# Designing an antibody against CutA

The target is the cation tolerance protein CutA from Gammaproteobacteria: MTKAILILCSCPGQIAAEQLAKTLVDSKYAACVTILPTVTSVYRWNDSIETANESLLLIKTNSKHYQALEDTIKQQHPYAIPEIIALPIEHGLASYLSWIEQCTDL

The starting Fv, with its heavy chain (HC) and light chain (LC) each numbered sequentially: VH: QVQLQESGPGLVAPSQSLSITCTVSGFSLTSYFVNWVRQPPGKGLEWLGMIDHKGFTKYNSALKSRLSISKDNSKSQVFLKMNSLHTDDTARYYCARTEDGKIDYWGQGTTLTVSS VL: DIVLTQSPASLSASVGETVTITCRASGNVFTALAWYQQKQGKSPQLLVYYTSLLADGVPSRFSGSGSGTQYSLKINSLQPDDFGSYYCQHYGSRSSTFGGGTKLEIK

Computed backbone of the complex, before any changes:
């Protein structure tokens, strides 16, 4: 297990995703944020199956910043309950993992 | 054309309950959020709450115990319910759409007067 | 909940002047802040969102700036149509709030 984590976070659209990504990188809570501009979410609401188009952020950071990153997202995220899910990065290119740590060294 | 239209009772006695309906057109409630905002006569804007595209709600913490927001996606309607009305609840009530983090369209508002 | 304090509460200025309205937040809002104009008897209209992005159709003489807890709206070269009230708003996952408003009167 590395100290790096990948965080999934959905946004309602590209503008919200870009603004959040810039905040996280500028604060050094993330090394890099990749934005998938269009994803389809399928969910149940009020006894119906609904769909929505969203943007998805792939956030690469050091696990030590998870709580500060979560708090930052919650302060600006337009959803009432934003998707914030962390996955451990088991393996990665050593130079890339080192770069993540350097970018997030506060 | 994106439109939001509020419909409410106009006049209500103190201690009663308020129900206001926001009927929307030109967009789907499965893709956008709707906010409720009120403005007492001669005063500023007060955010009441919102419902997101997935049906989750958030509320003004000072009013949370009296508020309920719900929606019917198939009827393109959002509902505001407020209990235990006081004369201080007299205001113009707006519904407003959020797109990508911003309120971009407002209804014209409907006036509620709370008076004995 | 975040509290937004706008200043000044009111101001008067002449056509052609430049004015600045400020909005101070009780906590970091991470640039998730918007500005609205409301003319008397009308619904509010969005001017600026995410601190500095202009809404469609808003003249470039309006500009927003700020970070952390301090934000401002600047109106260059005031026009008669700029008379009205201005509100800041923050939005986040738990709640949203409006500032108390600033009434702009043209001398």
């Amino acid at each position: 297990m590395t100290k790096a984590i990948l965080i999934l976070c959905s946004c309602p659209g590209q503008i919200a995703a870009e603004q959040l990504a810039k905040t996280l990188v500028d604060s050094k809570y993330a090394a890099c944020v990749t934005i998938l501009p269009t994803v389809t979410s399928v969910y149940r609401w009020n006894d119906s199956i609904e769909t929505a188009n969203e943007s998805l952020l792939l956030i690469k950071t050091n696990s030590k910043h998870y709580q500060a990153l979560e708090d930052t997202i919650k302060q600006q995220h337009p959803y009432a309950i934003p998707e914030i899910i962390a996955l451990p990065i088991e393996h990665g290119l050593a130079s890339y993992l080192s770069w993540i740590e350097q970018c997030t060294d506060l | 054309q994106v439109q939001l239209q509020e419909s409410g009772p106009g006049l209500v006695a103190p201690s009663q309950s308020l129900s206001i309906t926001c009927t929307v057109s030109g967009f789907s409630l499965t893709s956008y959020f709707v906010n409720w905002v009120r403005q007492p006569p001669g005063k500023g804007l007060e955010w009441l709450g919102m419902i997101d595209h997935k049906g989750f709600t958030k509320y003004n913490s000072a009013l949370k115990s009296r508020l309920s927001i719900s929606k019917d996606n198939s009827k393109s309607q959002v509902f505001l319910k407020m209990n235990s009305l006081h004369t201080d609840d007299t205001a113009r009530y707006y519904c407003a759409r959020t797109e990508d983090g911003k309120i971009d369209y407002w209804g014209q508002g409907t006036t509620l007067t709370v008076s004995s | 909940d975040i509290v937004l304090t706008q200043s000044p509460a009111s101001l008067s200025a002449s056509v052609g002047e430049t004015v600045t309205i400020t909005c101070r937040a009780s906590g970091n809002v991470f640039t998730a802040l918007a500005w609205y104009q409301q003319k008397q008897g009308k619904s509010p209209q969005l001017l600026v969102y995410y601190t500095s992005l202009l809404a469609d159709g808003v003249p470039s003489r309006f500009s927003g700036s700020g970070s952390g807890t301090q934000y401002s709206l600047k109106i260059n070269s005031l026009q008669p149509d700029d008379f009205g009230s201005y509100y800041c708003q923050h939005y986040g996952s738990r709640s949203s709030t409006f500032g108390g408003g600033t009434k702009l009167e043209i001398k």

All structures and outcomes here are a model's predictions, unverified by experiment.

## 1. HC 30 and 56

HC T30 grazes target Y43 and E50 through A52, while HC F56 rests on target I81. What follows from T to S at position 30 and F to H at position 56?

The pair is computed to be favorable and becomes the baseline. HC S30 meets target E50 and makes a backbone hydrogen bond with Y43, perhaps offsetting one lost between HC K54 and target W45. HC H56 keeps the I81 contact.

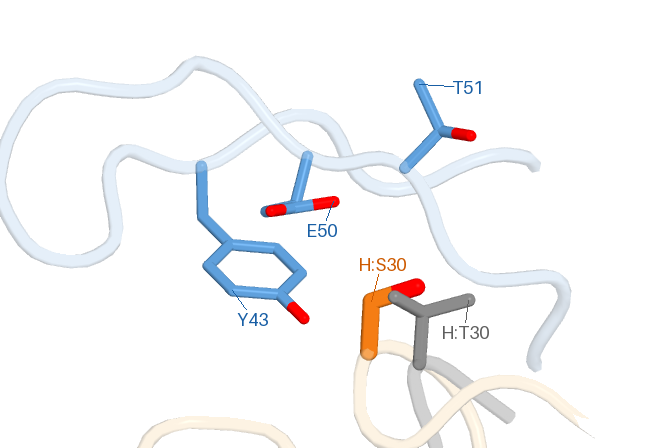
HC T to S at position 30 beside target Y43, E50 and T51, with the old side chain gray, the new orange and the target blue. Each close-up shows one of several predicted models, with close polar atoms joined by dashes; some don't hold up in repeat predictions, and the text doesn't count them.

## 2. LC 91

LC Y91 brushes target Q75 and Q76. Does Y to F at position 91 matter?

The design is superior by the score and is kept. LC F91 settles against target P78, a nonpolar neighbor that probably suits a ring without a hydroxyl.

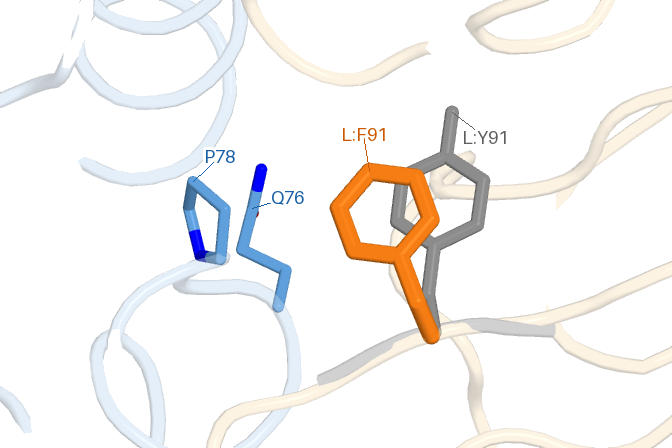
LC Y to F at position 91, with target Q76 and P78.

## 3. HC 31 and 54, LC 30 and 94

HC S31 skims target T51 and A52, and HC K54 touches Y43. LC F30 covers target T23, T72 and Q75, while LC R94 sits near the like-charged K74. How do HC S to M at position 31 and K to I at 54 fare with LC F to S at 30 and R to Q at 94?

The set is computed to be unfavorable. HC M31 reaches target A52 and N53, HC I54 retains Y43, and LC Q94 removes the repulsion. LC S30 hydrogen-bonds to target Q75 and Q76, but losing the ring's broad contact may cost more.

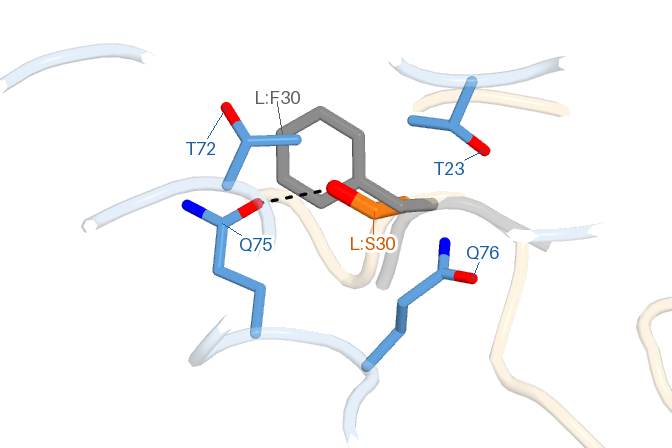
LC F to S at position 30, with target T23, T72, Q75 and Q76.

## 4. HC 53 and 99, LC 30 and 94

HC H53 touches target Y43 and Y79, and HC E99 has no lasting partner. What if HC H to L at position 53 and E to D at 99 accompany LC F to Y at 30 and R to E at 94, the LC sites just described?

This design is superior by the score and becomes the baseline. LC E94 turns repulsion into a salt bridge with target K74, a plausible contributor, and LC Y30 adds target Q76. HC L53 and D99 change little locally, while HC K54 pairs with target E54.

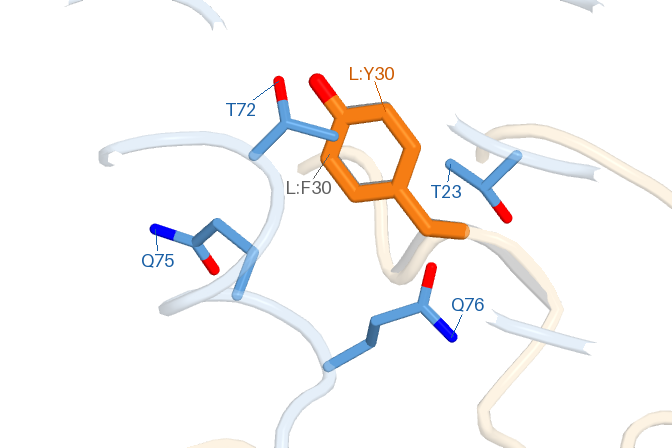
LC F to Y at position 30, with target T23, T72, Q75 and Q76.

## 5. HC 58 and 100

HC K58 lies against target A80, and HC D100 hydrogen-bonds to the backbone of target G13, I15 and A16. What comes of K to A at position 58 with D to E at 100?

The score is about level, so the baseline stays. HC E100 bonds to the target backbone from Q14 to A16, while HC A58 nearly loses A80. A gain and a loss may cancel.

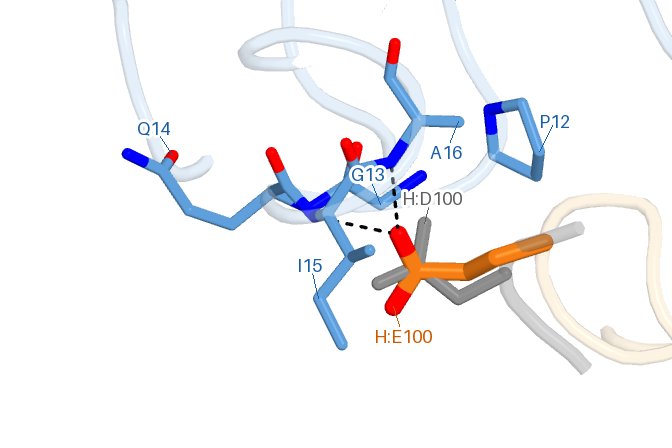
HC D to E at position 100, with target P12 through A16.

## 6. HC 31 and 100, LC 30 and 94

HC S31 grazes target T51, HC D100 holds the backbone around I15, LC Y30 covers T23, T72, Q75 and Q76, and LC E94 pairs with K74. What about HC S to T at position 31 and D to I at 100, plus LC Y to F at 30 and E to Y at 94?

The result is far inferior by the score. HC I100 touches target P12, A16 and P78, but its side chain cannot hydrogen-bond, and LC Y94 meets K74 without a salt bridge. Losing both acids probably matters more than the smaller changes at HC 31 and LC 30.

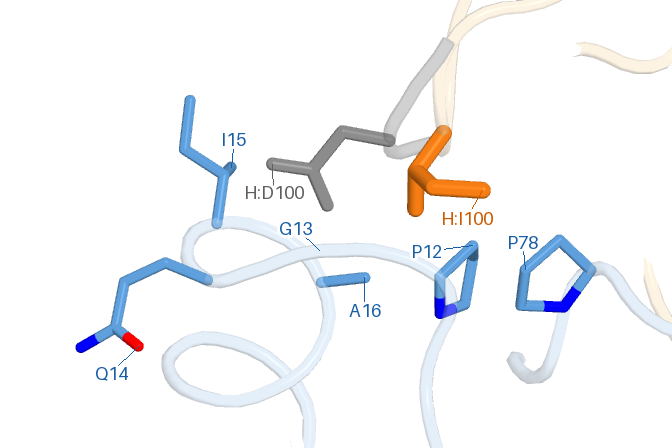
HC D to I at position 100, with target P12 through A16 and P78.

## 7. HC 100 and LC 51

HC D100 still bonds to the target backbone, and LC T51 has no stable target contact. How does HC D to E at position 100 do alongside LC T to V at 51?

The combination is computed to be favorable and is carried forward. HC E100 bonds to target Q14 through A16, where a helix begins and exposed backbone NH groups suit an acid. LC V51 stays off the target, but LC T31 gains hydrogen bonds to target Q19 and Q76. Either substitution could be responsible.

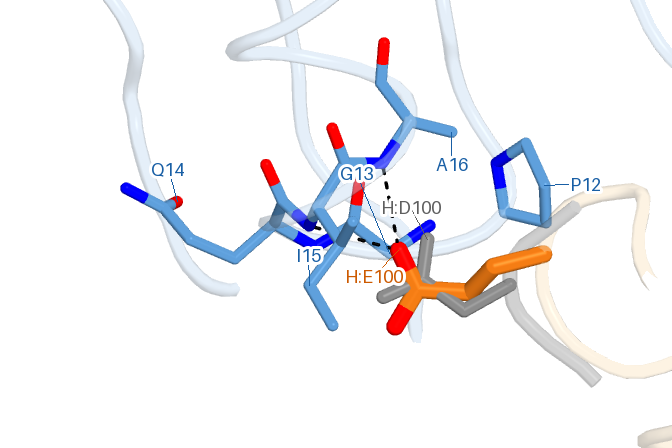
HC D to E at position 100, with target P12 through A16.

## 8. HC 103

HC I103 makes no persistent target contact. Does I to L at position 103 register?

The change is computed to be roughly neutral and is not kept. Leucine also stays clear of the target, which likely explains the indifference.

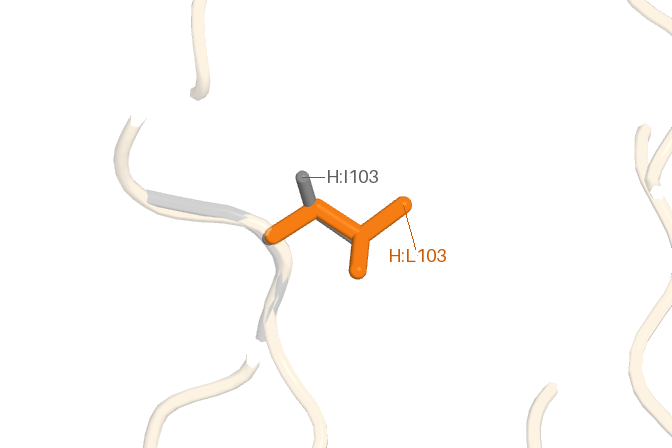
HC I to L at position 103, with no target residue near enough to draw.

## 9. LC 50

LC Y50 lies across target I15, A16 and Q19. What does Y to W at position 50 do?

It is computed to be strongly unfavorable. LC W50 reaches target Q76 but leaves I15, and LC T31 loses both hydrogen bonds. The larger ring seems to disturb a close fit.

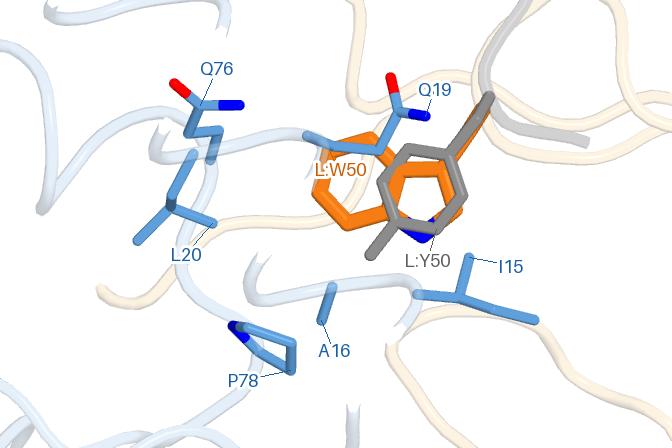
LC Y to W at position 50, with target I15, A16, Q19, L20, Q76 and P78.

## 10. HC 53 and 102

HC L53 touches target Y79 and makes a backbone hydrogen bond with Y43, while HC K102 has no regular partner. Where do L to K at position 53 and K to Y at 102 lead?

They give a new baseline, superior by the score. HC K53 keeps those contacts, meets target A52 and bonds to the backbone of P12 and N53, probably through its long reach and amine tip. HC Y102 only skims target I15, though its share is unknown. LC F91 loses target P78.

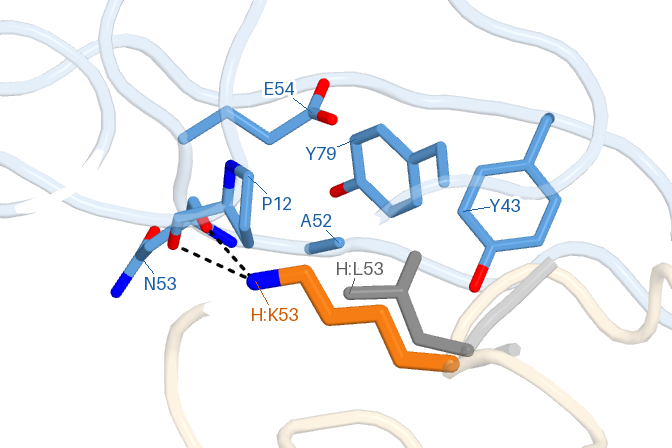
HC L to K at position 53, with target P12, Y43, A52, N53, E54 and Y79.

## 11. LC 50

LC Y50 still spans target I15, A16 and Q19. How does Y to P at position 50 compare?

By the score it is much inferior. LC P50 retains only Q19, and LC T31 loses its bond to target Q76. As with tryptophan, the I15 contact goes, suggesting that tyrosine's particular shape matters.

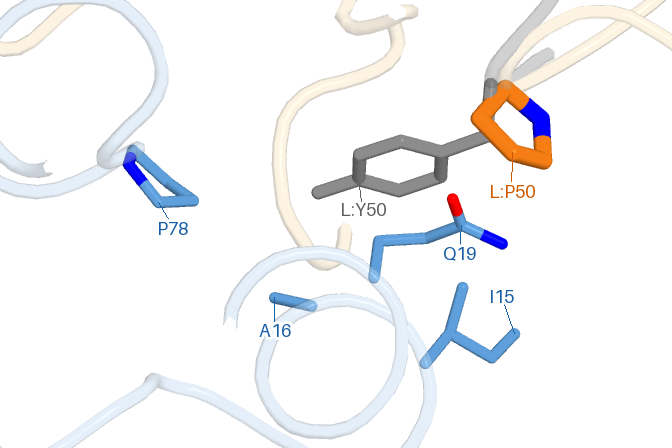
LC Y to P at position 50, with target I15, A16, Q19 and P78.

## 12. HC 54 and 58

HC K54 touches target Y43 and pairs with E54; HC K58 touches target A80 and bonds to the P78 backbone. What happens with K to R at position 54 and K to Y at 58?

The pair is computed to be highly unfavorable. HC R54 gains a backbone hydrogen bond with target W45 but loses the salt bridge, and HC Y58 keeps only A80. HC F33 also leaves target P12 and P78. These losses together probably explain the drop.

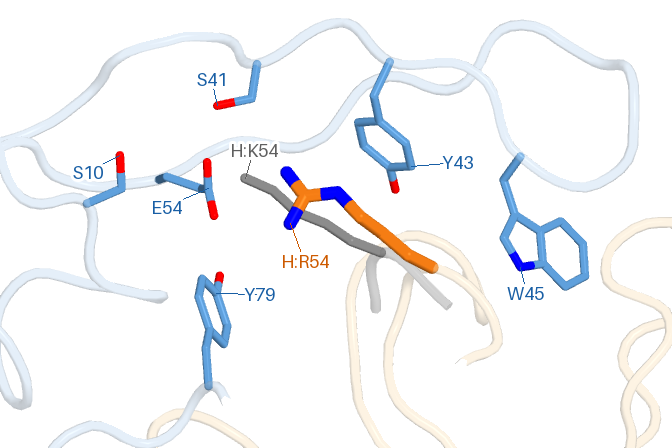
HC K to R at position 54, with target S10, S41, Y43, W45, E54 and Y79.

## 13. HC 33 and 100

HC F33 nestles against target P12, P78 and Y79, and HC E100 caps the helix at target Q14. What is the effect of F to G at position 33 with E to D at 100?

The design is inferior by the score. HC D100 still bonds to target G13 and A16, but HC G33 offers no lasting contact. The vacated nonpolar patch is a likely cost.

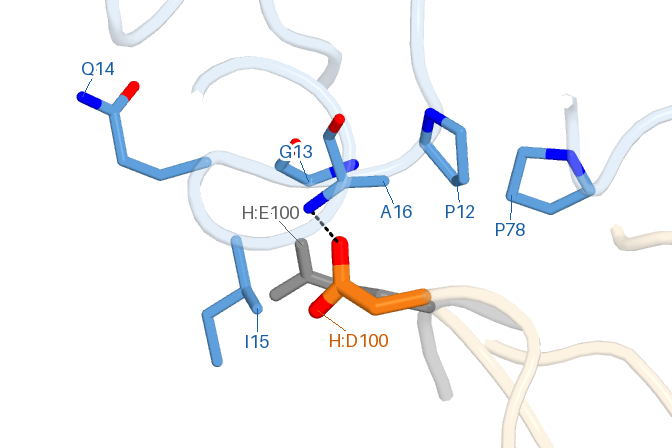
HC E to D at position 100, with target P12 through A16 and P78.

## 14. HC 33, LC 31, 53 and 92

HC F33 covers that same patch, and LC T31 bonds to target Q19 and Q76. LC L53 grazes target I15 and Q19, and LC G92 skirts K74 through H77. How does HC F to H at position 33 fare with LC T to I at 31, L to I at 53 and G to K at 92?

The set is computed to be very unfavorable, and the model cannot place the antibody reliably. Lost hydrogen bonds or crowding could contribute, but no contacts are available to tell.

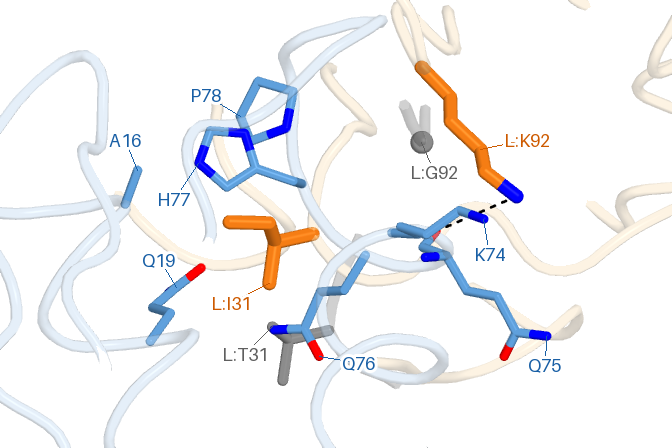
LC T to I at position 31 and G to K at 92, with target A16, Q19 and K74 through P78.

## 15. HC 30 and LC 92

HC S30 now only brushes target Y43 and E50 through A52, and LC G92 lightly meets K74 through H77. What do HC S to M at position 30 and LC G to H at 92 bring?

The score marks this design as inferior. HC M30 contacts target E50 and LC H92 contacts Q75, so the contacts leave the decline unexplained.

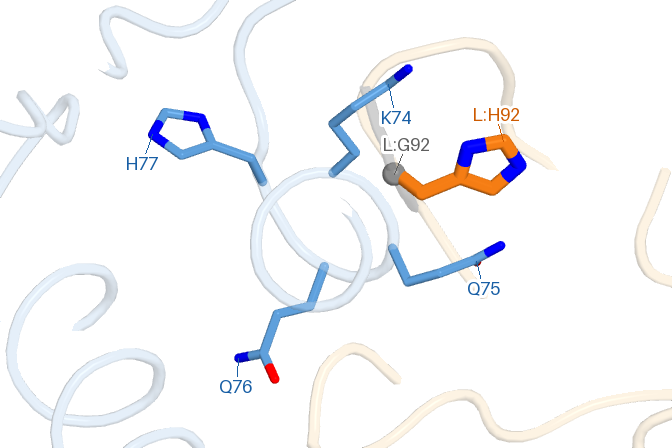
LC G to H at position 92, with target K74 through H77.

## 16. HC 101 and LC 93

HC G101 skims target P78. LC S93 hydrogen-bonds to the backbone of target K74 and H77 and touches P82. What results from HC G to P at position 101 with LC S to R at 93?

The outcome is computed to be sharply unfavorable, with no trustworthy bound arrangement. Proline may distort the HC loop, or arginine may crowd target K74 and repel its charge.

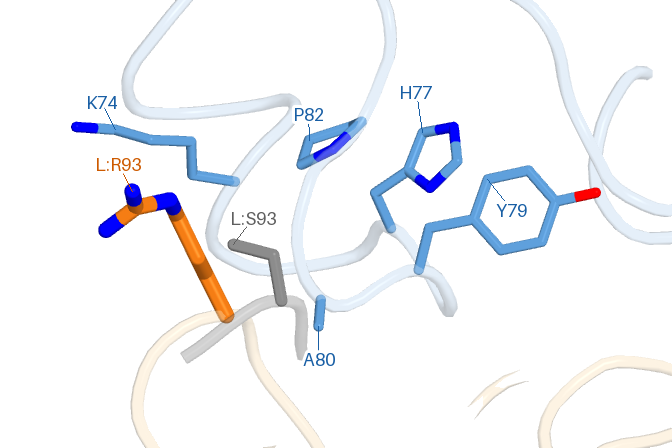
LC S to R at position 93, with target K74, H77, Y79, A80 and P82.

## What CutA wants from a binder

Design 10 is the best overall, far superior to the start by the score and with a confidently modelled interface: VH: QVQLQESGPGLVAPSQSLSITCTVSGFSLSSYFVNWVRQPPGKGLEWLGMIDKKGHTKYNSALKSRLSISKDNSKSQVFLKMNSLHTDDTARYYCARTDEGYIDYWGQGTTLTVSS VL: DIVLTQSPASLSASVGETVTITCRASGNVYTALAWYQQKQGKSPQLLVYYVSLLADGVPSRFSGSGSGTQYSLKINSLQPDDFGSYYCQHFGSESSTFGGGTKLEIK

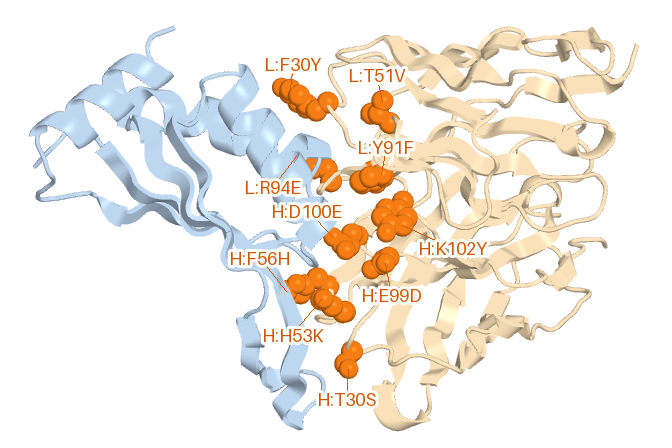
The final complex, target pale blue and binder pale orange, with side chains that differ from the start as orange spheres.

The predictions favor an acid at HC 100 for the target's helix start at Q14 through A16, and another at LC 94 for target K74. They favor lysines at HC 53, 54 and 58, serving the target's P12 and N53 backbone, E54 side chain and P78 backbone, respectively.

Rings carry much of the remaining modelled interface: HC F33 on target P12, P78 and Y79, LC Y30 on T23, T72 and Q75, and LC Y50 on I15, A16 and Q19. Small polar residues at LC 31 and 93 supply hydrogen bonds.

The clearest predicted thing to avoid is tryptophan or proline at LC 50. Evidence from grouped substitutions also discourages removing those acids or rings, replacing HC K54 and K58, or adding bulk at LC 92 and 93.